# Side-chain swaps in a minibinder against an HPr family protein

The starting design is a 71-residue minibinder that lays two helices across an HPr family phosphocarrier protein from a Planctomycetota bacterium. All structures and binding outcomes described here are predicted by computer, and none has been measured.

Target sequence: MAEPEQAPDATVPVCVVQEVEIPNPQGIHARPATLIARTAAPFKSQVTLRRNDASANAKSTIQVLTLAAEQGAKVTVQACGEDAQQAVEALVALVRRGFDEM

Starting binder sequence: NNNKEKKEKAAAKAEKILEKVEEKFEKIVKRLRRILKRNNNERVVRRVKKILEILEIINEALLEIVDILRQ

Predicted structure:
């Protein structure tokens, strides 16, 4: 059941969304997928990566691998929860650093 | 401190093994994705999803082992 957008007496979880482009030549292969999962793991928020119509729990290396995100792919980072802003910032920074492999 | 150095070396070795395992998992995931592109059979899709769940469980267990070795 979804609350109406203008129903102020209901608490809506904080969600932060940001799109990034995958910069590294090999894209999200095994090592970047592991780095994403390890970076997301300490956050309490739910963290989701989206590519086209596919989504992955960012805390799961296997699900992140299923996105098959190559160089140039546009991936949306979404986090919902009390530390959502920090989670998105951490993952976006990791992506922009090329997963520390550039 | 000798104990801290031993824990760091064991954790680093375990992480390297995990990286090699995750590279193999990537190849399996790519093969499973190709199967799903060629086959919409409900039984096949369900089996592929189950295999992916098992891979996730294995990967999480390996990560737990690495975390324990760092302690």
């Amino acid at each position: 059941m979804a609350e109406p957008e203008q129903a102020p007496d209901a608490t809506v979880p904080v969600c932060v969304v940001q799109e990034v482009e995958i910069p590294n030549p090999q894209g999200i292969h095994a090592r970047p997928a592991t780095l994403i999962a390890r970076t997301a793991a300490p956050f309490k928020s739910q963290v989701t990566l989206r590519r086209n119509d596919a989504s992955a729990n960012a805390k799961s290396t296997i699900q992140v691998l299923t996105l098959a995100a190559e160089q140039g792919a546009k991936v949306t980072v979404q986090a919902c929860g009390e530390d959502a802003q920090q989670a998105v910032e951490a993952l976006v920074a990791l992506v922009r650093r090329g997963f520390d492999e550039m | 401190n000798n104990n801290k150095e031993k824990k760091e070396k064991a954790a680093a070795k375990a992480e390297k093994i995990l990286e090699k395992v995750e590279e193999k998992f990537e190849k399996i995931v790519k093969r499973l994705r190709r199967i799903l592109k060629r086959n919409n059979n409900e039984r096949v899709v369900r089996r592929v999803k189950k295999i992916l769940e098992i891979l996730e469980i294995i990967n999480e267990a390996l990560l737990e082992i690495v975390d324990i070795l760092r302690q």

On the binder's first helix, E22 hydrogen-bonds to target T34 and rests against T61, while E26 fits against target H29, A30 and L65. Binder F25 and V29 meet a largely nonpolar patch formed by target I62, L65 and T66, and binder R33 reaches target T66 and A68. From the second helix, binder L55 and E56 both touch target I62, with E56 also hydrogen-bonding to target S60.

## E26D

Binder E26, on the first helix, lies against target H29, A30 and L65 and hydrogen-bonds to the backbone of A30. E26D keeps its charge but shortens it by a methylene group. Against the target, this variant is predicted to perform far worse than the starting design.

No reliable bound arrangement emerges. Aspartate probably cannot reach the A30 backbone while also covering the neighbouring side chains, so charge alone seems insufficient here.

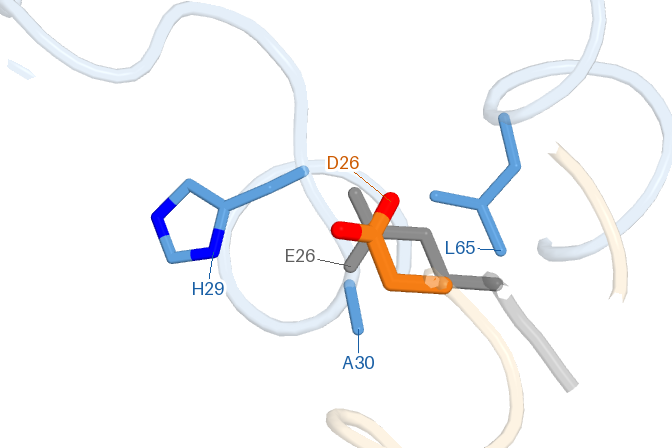
E26D beside target H29, A30 and L65, with the old side chain in gray, the new one in orange and target residues in blue. Here and below, any dashes link polar atoms that lie close in one sampled model; a bond that most other predictions lack is treated as absent in the text.

## N59K

Binder N59, on the second helix, only grazes target T61 and I62. With N59K, interaction with the target is expected to be strongly disfavoured relative to the starting design.

The binder can no longer be placed with confidence. A long, charged lysine may find neither room nor a partner at a spot that accommodates a compact, neutral amide.

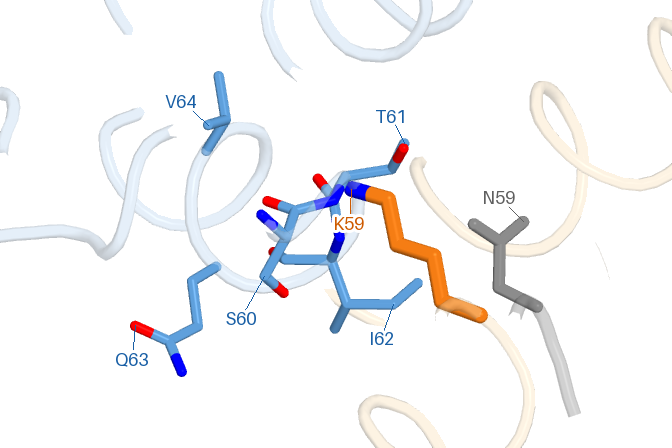
N59K overlaid on the earlier design's pose, near target S60, T61, I62, Q63 and V64.

## E22A

Binder E22, on the first helix, hydrogen-bonds to target T34 and presses against T34 and T61. E22A cuts it back to a methyl group. The result is likely a better binder than the starting design, and it becomes the best design so far.

A22 merely brushes target A30, T34 and L65. The gain despite a lost hydrogen bond suggests that holding a carboxylate against this uncharged surface costs more than the bond repays. Alanine also suits a helix well.

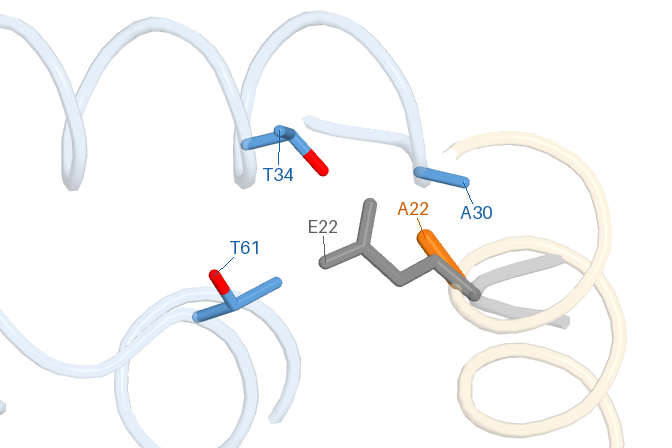
E22A with target A30, T34 and T61.

## E19L

Binder E19 sits a turn earlier on the first helix and has no persistent contact with the target. E19L makes this position hydrophobic. The variant's affinity probably sinks far below that of the best design so far, which carries E22A.

The modelled complex loses any well-defined arrangement. Since E19 has no evident partner to lose, the contacts do not explain this result.

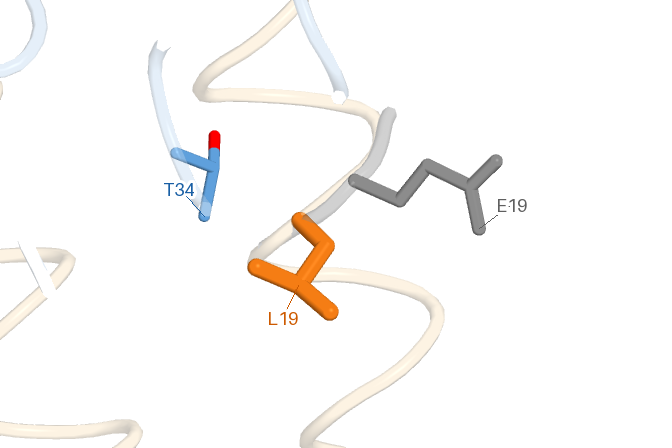
E19L overlaid on the earlier design's pose, with target T34.

## F25V

Binder F25 extends from the first helix onto target I62. F25V substitutes a smaller, branched side chain, and the variant is predicted to perform much worse than the best design so far.

Its position on the target is uncertain. Valine is still hydrophobic, but it probably leaves a gap where the ring covered I62, and its branching close to the backbone is less favourable in a helix.

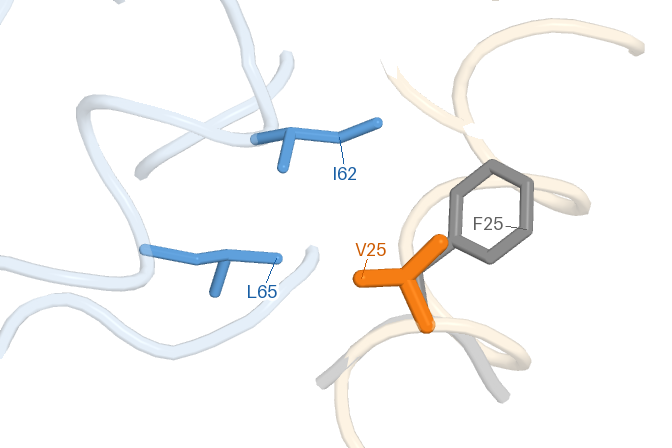
F25V with target I62 and L65.

## E26M+R33K

Both swaps fall on the binder's first helix. E26 holds the backbone of target A30 and touches H29 and L65. Binder R33 hydrogen-bonds to the backbone of target T66 and touches A68, but lies near the like charge of target R51. In this variant, predicted interaction is heavily disfavoured compared with the best design so far.

No dependable complex is obtained. Methionine cannot reproduce the glutamate's hydrogen bond, and lysine keeps the positive charge with fewer hydrogen-bonding options than arginine. The loss would fit the sensitivity seen with E26D, but neither swap is isolated.

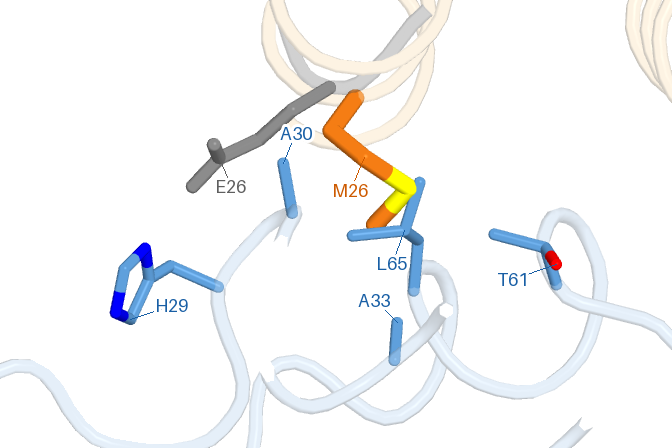
E26M overlaid on the earlier design's pose, among target H29, A30, A33, T61 and L65.

## A22H

Binder A22 makes only glancing contact with target A30, T34 and L65. A22H introduces a larger, polar ring. This variant is likely on par with the best design so far, and alanine is retained.

H22 hydrogen-bonds to target T34 and rests on T34 and T61, much as the original glutamate did. The position evidently has room for more than a methyl group. Alanine and histidine, which is usually neutral, both lack glutamate's negative charge, and that may be the advantage they share.

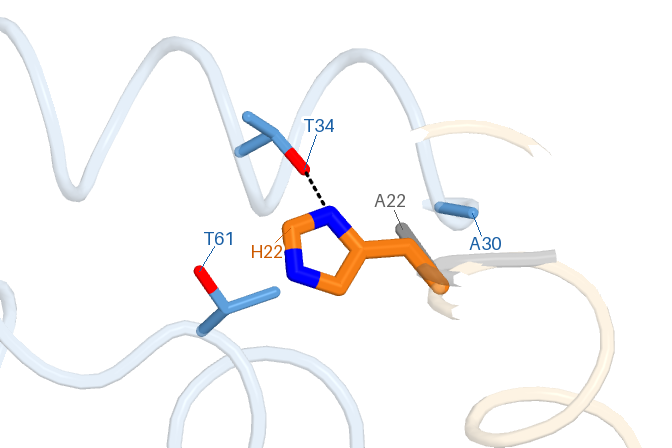
A22H with target A30, T34 and T61.

## L52R+E56L

On the binder's second helix, L52 leans on target T66. In the best design so far, binder E56 hydrogen-bonds to target S60 and Q63 and lies against I62 and Q63. With both replaced, affinity probably falls a long way below that design's.

The variant settles into no credible binding mode. It puts a charge where leucine offered nonpolar contact and removes a hydrogen-bond acceptor from beside polar target residues. Either mismatch, or both, could be responsible.

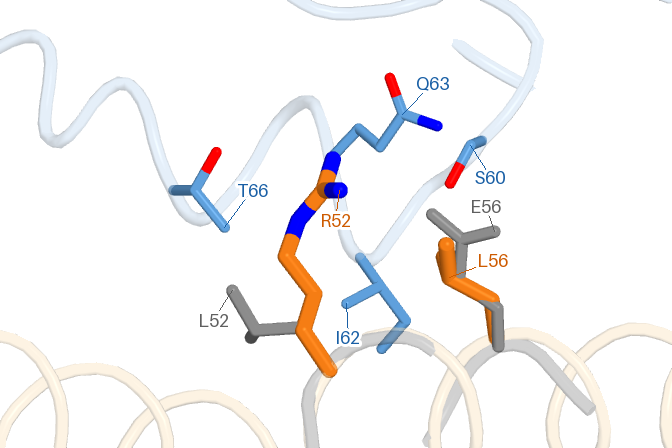
L52R+E56L overlaid on the earlier design's pose, with target S60, I62, Q63 and T66.

## R33Y+E56Y

This variant puts tyrosine on both binder helices, replacing R33, which meets target T66 and A68, and E56, which meets target S60, I62 and Q63. It is expected to perform far worse than the best design so far.

How it would dock is unresolved. The rigid rings may fail to reproduce the hydrogen bonds of the flexible side chains they replace. Both variants lacking E56 fare badly, though each carries a second swap that could account for the loss.

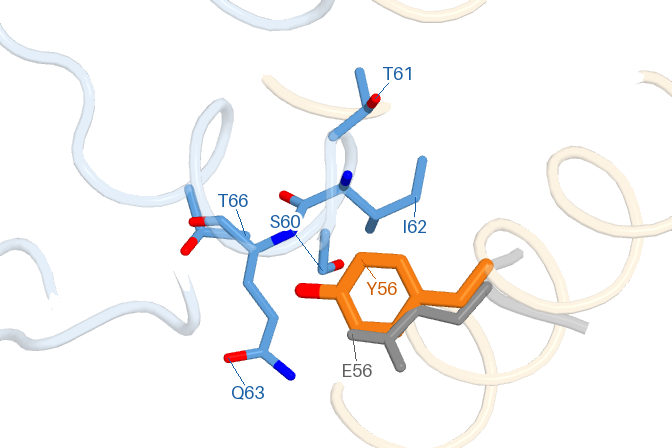
E56Y overlaid on the earlier design's pose, with target S60, T61, I62, Q63 and T66.

## L55F

Binder L55, on the second helix, sits against target I62. Under L55F, interaction with the target is predicted to be sharply disfavoured relative to the best design so far.

The prediction yields no trustworthy placement. Phenylalanine may crowd a site already shared with binder F25. Taken with F25V, this suggests that the packing around target I62 depends on shape as well as hydrophobicity.

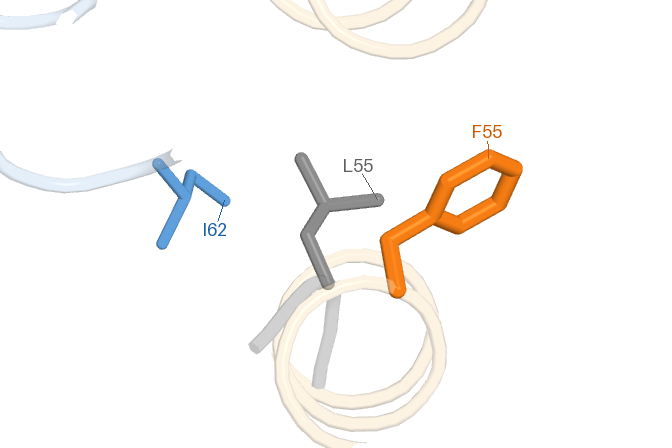
L55F next to target I62.

## R33H

Here binder R33 is changed alone, so that histidine takes its place by target T66 and A68 and near target R51. The variant is likely a far poorer binder than the best design so far.

Its bound geometry is indeterminate. Histidine should largely remove the repulsion from R51, so relieving that charge is apparently not enough. The short, polar ring may give up the hydrogen bond to the T66 backbone without supplying useful packing.

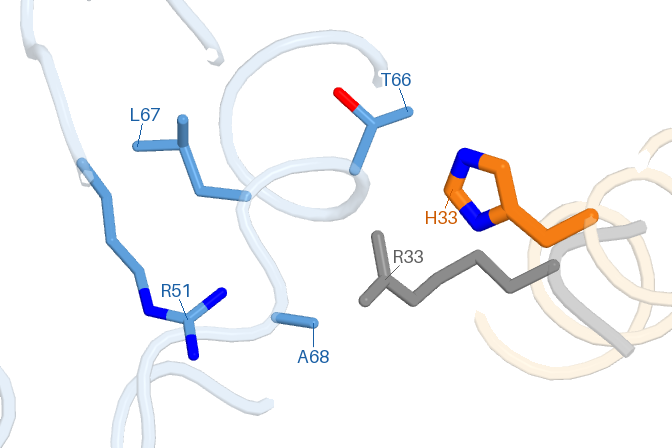
R33H with target R51, T66, L67 and A68.

## R33L+I57A

R33L puts an aliphatic side chain at the same binder position, where arginine bonds to the backbone of target T66. I57A trims a second-helix residue with no lasting target contact. The variant's affinity probably rises above that of the best design so far, and both swaps are carried forward alongside E22A.

L33 nestles against target T66, while A57 stays clear of the target. Leucine plausibly removes the repulsion from target R51 and also supplies nonpolar packing that histidine could not. Alanine may help the second helix form, however, and the gain cannot be assigned to either swap alone.

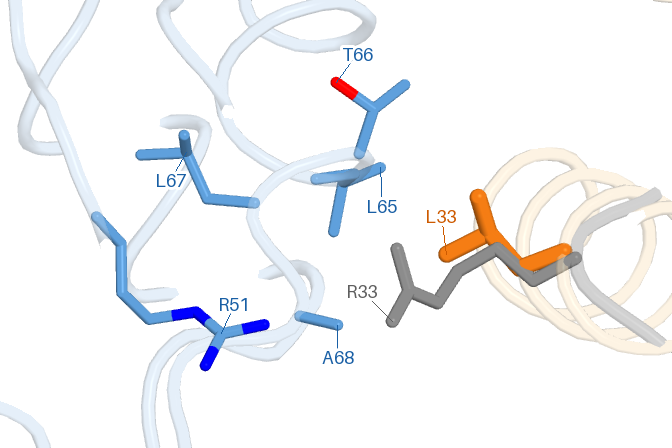
R33L with target R51, L65, T66, L67 and A68.

## E15P

Binder E15, on the first helix, forms a salt bridge with target R38. With E15P, the variant is predicted to perform worse than the best design so far.

P15 keeps no steady hold on the target. Proline removes the charge pairing and, lacking a backbone NH, may also distort the helix that positions the nearby interface residues.

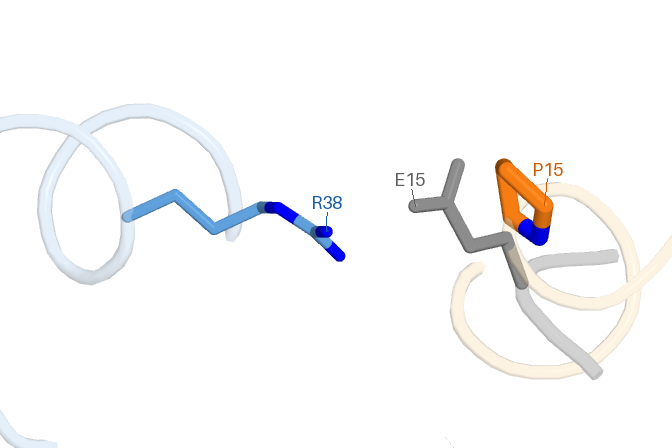
E15P with target R38.

## D67T

Binder D67 lies near the end of the second helix, without sustained target contact. Under D67T, interaction is expected to be favoured over the best design so far, and this swap joins the three already kept.

T67 does not engage the target either, but binder E15 now packs against target R38 as well as pairing with its charge. The effect seems indirect, perhaps a small shift in how the helices sit. The contacts do not reveal its cause.

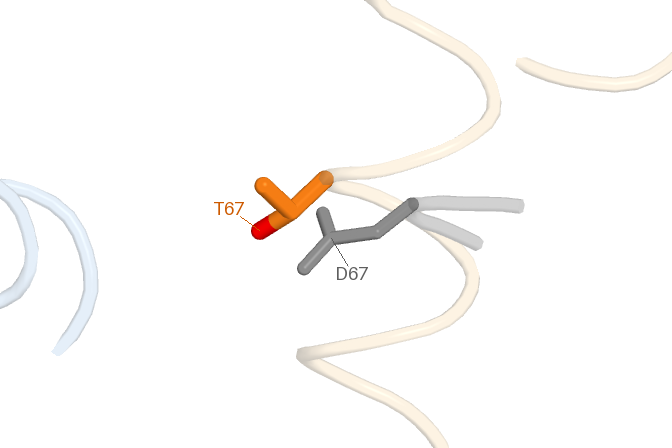
D67T, with no target residue close enough to be drawn.

## E60D

Binder E60, on the second helix, just skims target S60. The shorter E60D variant is likely level with the best design so far in binding, and the swap is not kept.

D60 lightly touches target K59 and S60, and binder N59 gains packing against target I62. These adjustments bring no clear benefit, suggesting that either acid serves at this peripheral position.

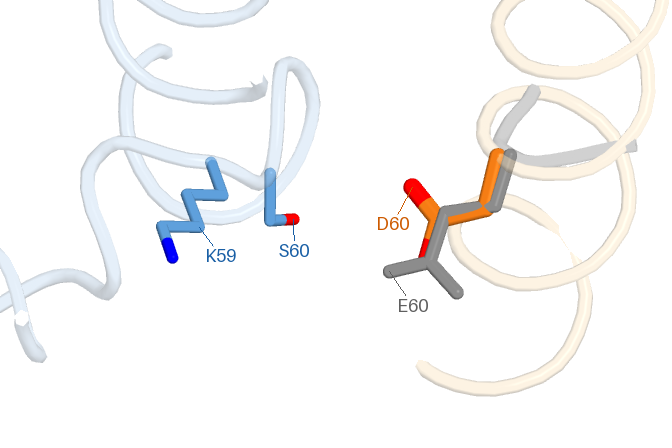
E60D with target K59 and S60.

## E15D

Binder E15 now both lies along target R38 and forms a salt bridge with it. E15D shortens the side chain while preserving the charge. The variant's affinity probably drops far below that of the best design so far.

D15 retains the salt bridge but loses the packing on R38, and binder L18 loses its contact with target T34. The shorter acid may pull the helix out of position to reach its partner. Together with E15P, this suggests that glutamate's reach and helical fit matter, beyond the ion pair itself.

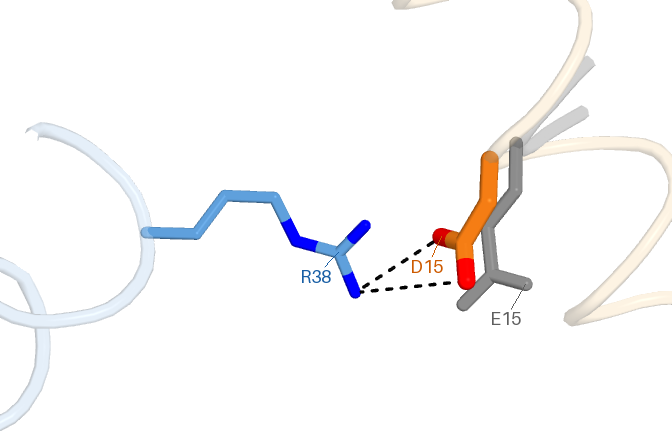
E15D with target R38.

## The final design

The best design overall is E22A+R33L+I57A+D67T. It is predicted to bind far better than the starting design, with a confidently modelled interface.

Final binder sequence: NNNKEKKEKAAAKAEKILEKVAEKFEKIVKRLLRILKRNNNERVVRRVKKILEILEAINEALLEIVTILRQ

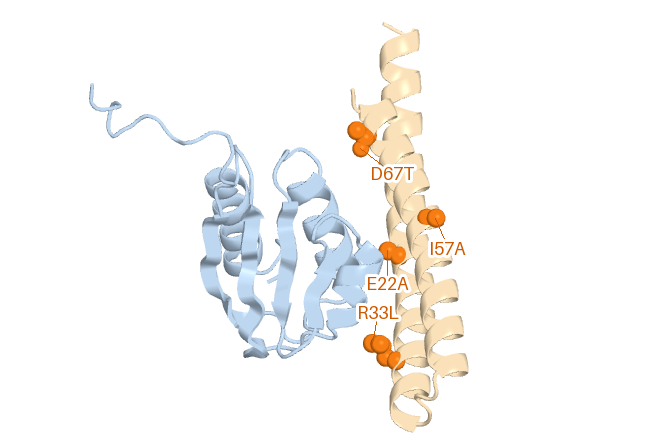
The final complex, with the target in pale blue, the binder in pale orange and side chains that differ from the start as orange spheres.

## What the target wants from a binder

The predictions favour closely fitted hydrophobic side chains over target I62, L65 and T66. Binder F25 and L55 cover I62, and shrinking the former or enlarging the latter is strongly disfavoured. Binder V29, L52 and L33 complete the patch, although leucine at 33 is supported only in combination with I57A, and histidine there fares badly.

Around this patch, the predictions favour polar side chains of the right length. Binder E26 reaches the backbone of target A30 and binder E15 lies along target R38, and aspartate is a poor substitute for either. Binder N59 hydrogen-bonds to target T61 in the final design, and lysine is best avoided there. Binder E56 bonds to target S60 and Q63 and appears worth keeping, though it is never changed alone. Binder L18, E23 and L63 add packing on target T34, A30 and R38, respectively, but remain untested.

At binder position 22, alanine or histidine is favoured over glutamate, while position 60 accepts either acid. Proline at 15 and leucine at 19 are disfavoured, and threonine is preferred to aspartate at 67. The results at 19 and 67 show that positions without steady target contact can still change predicted binding.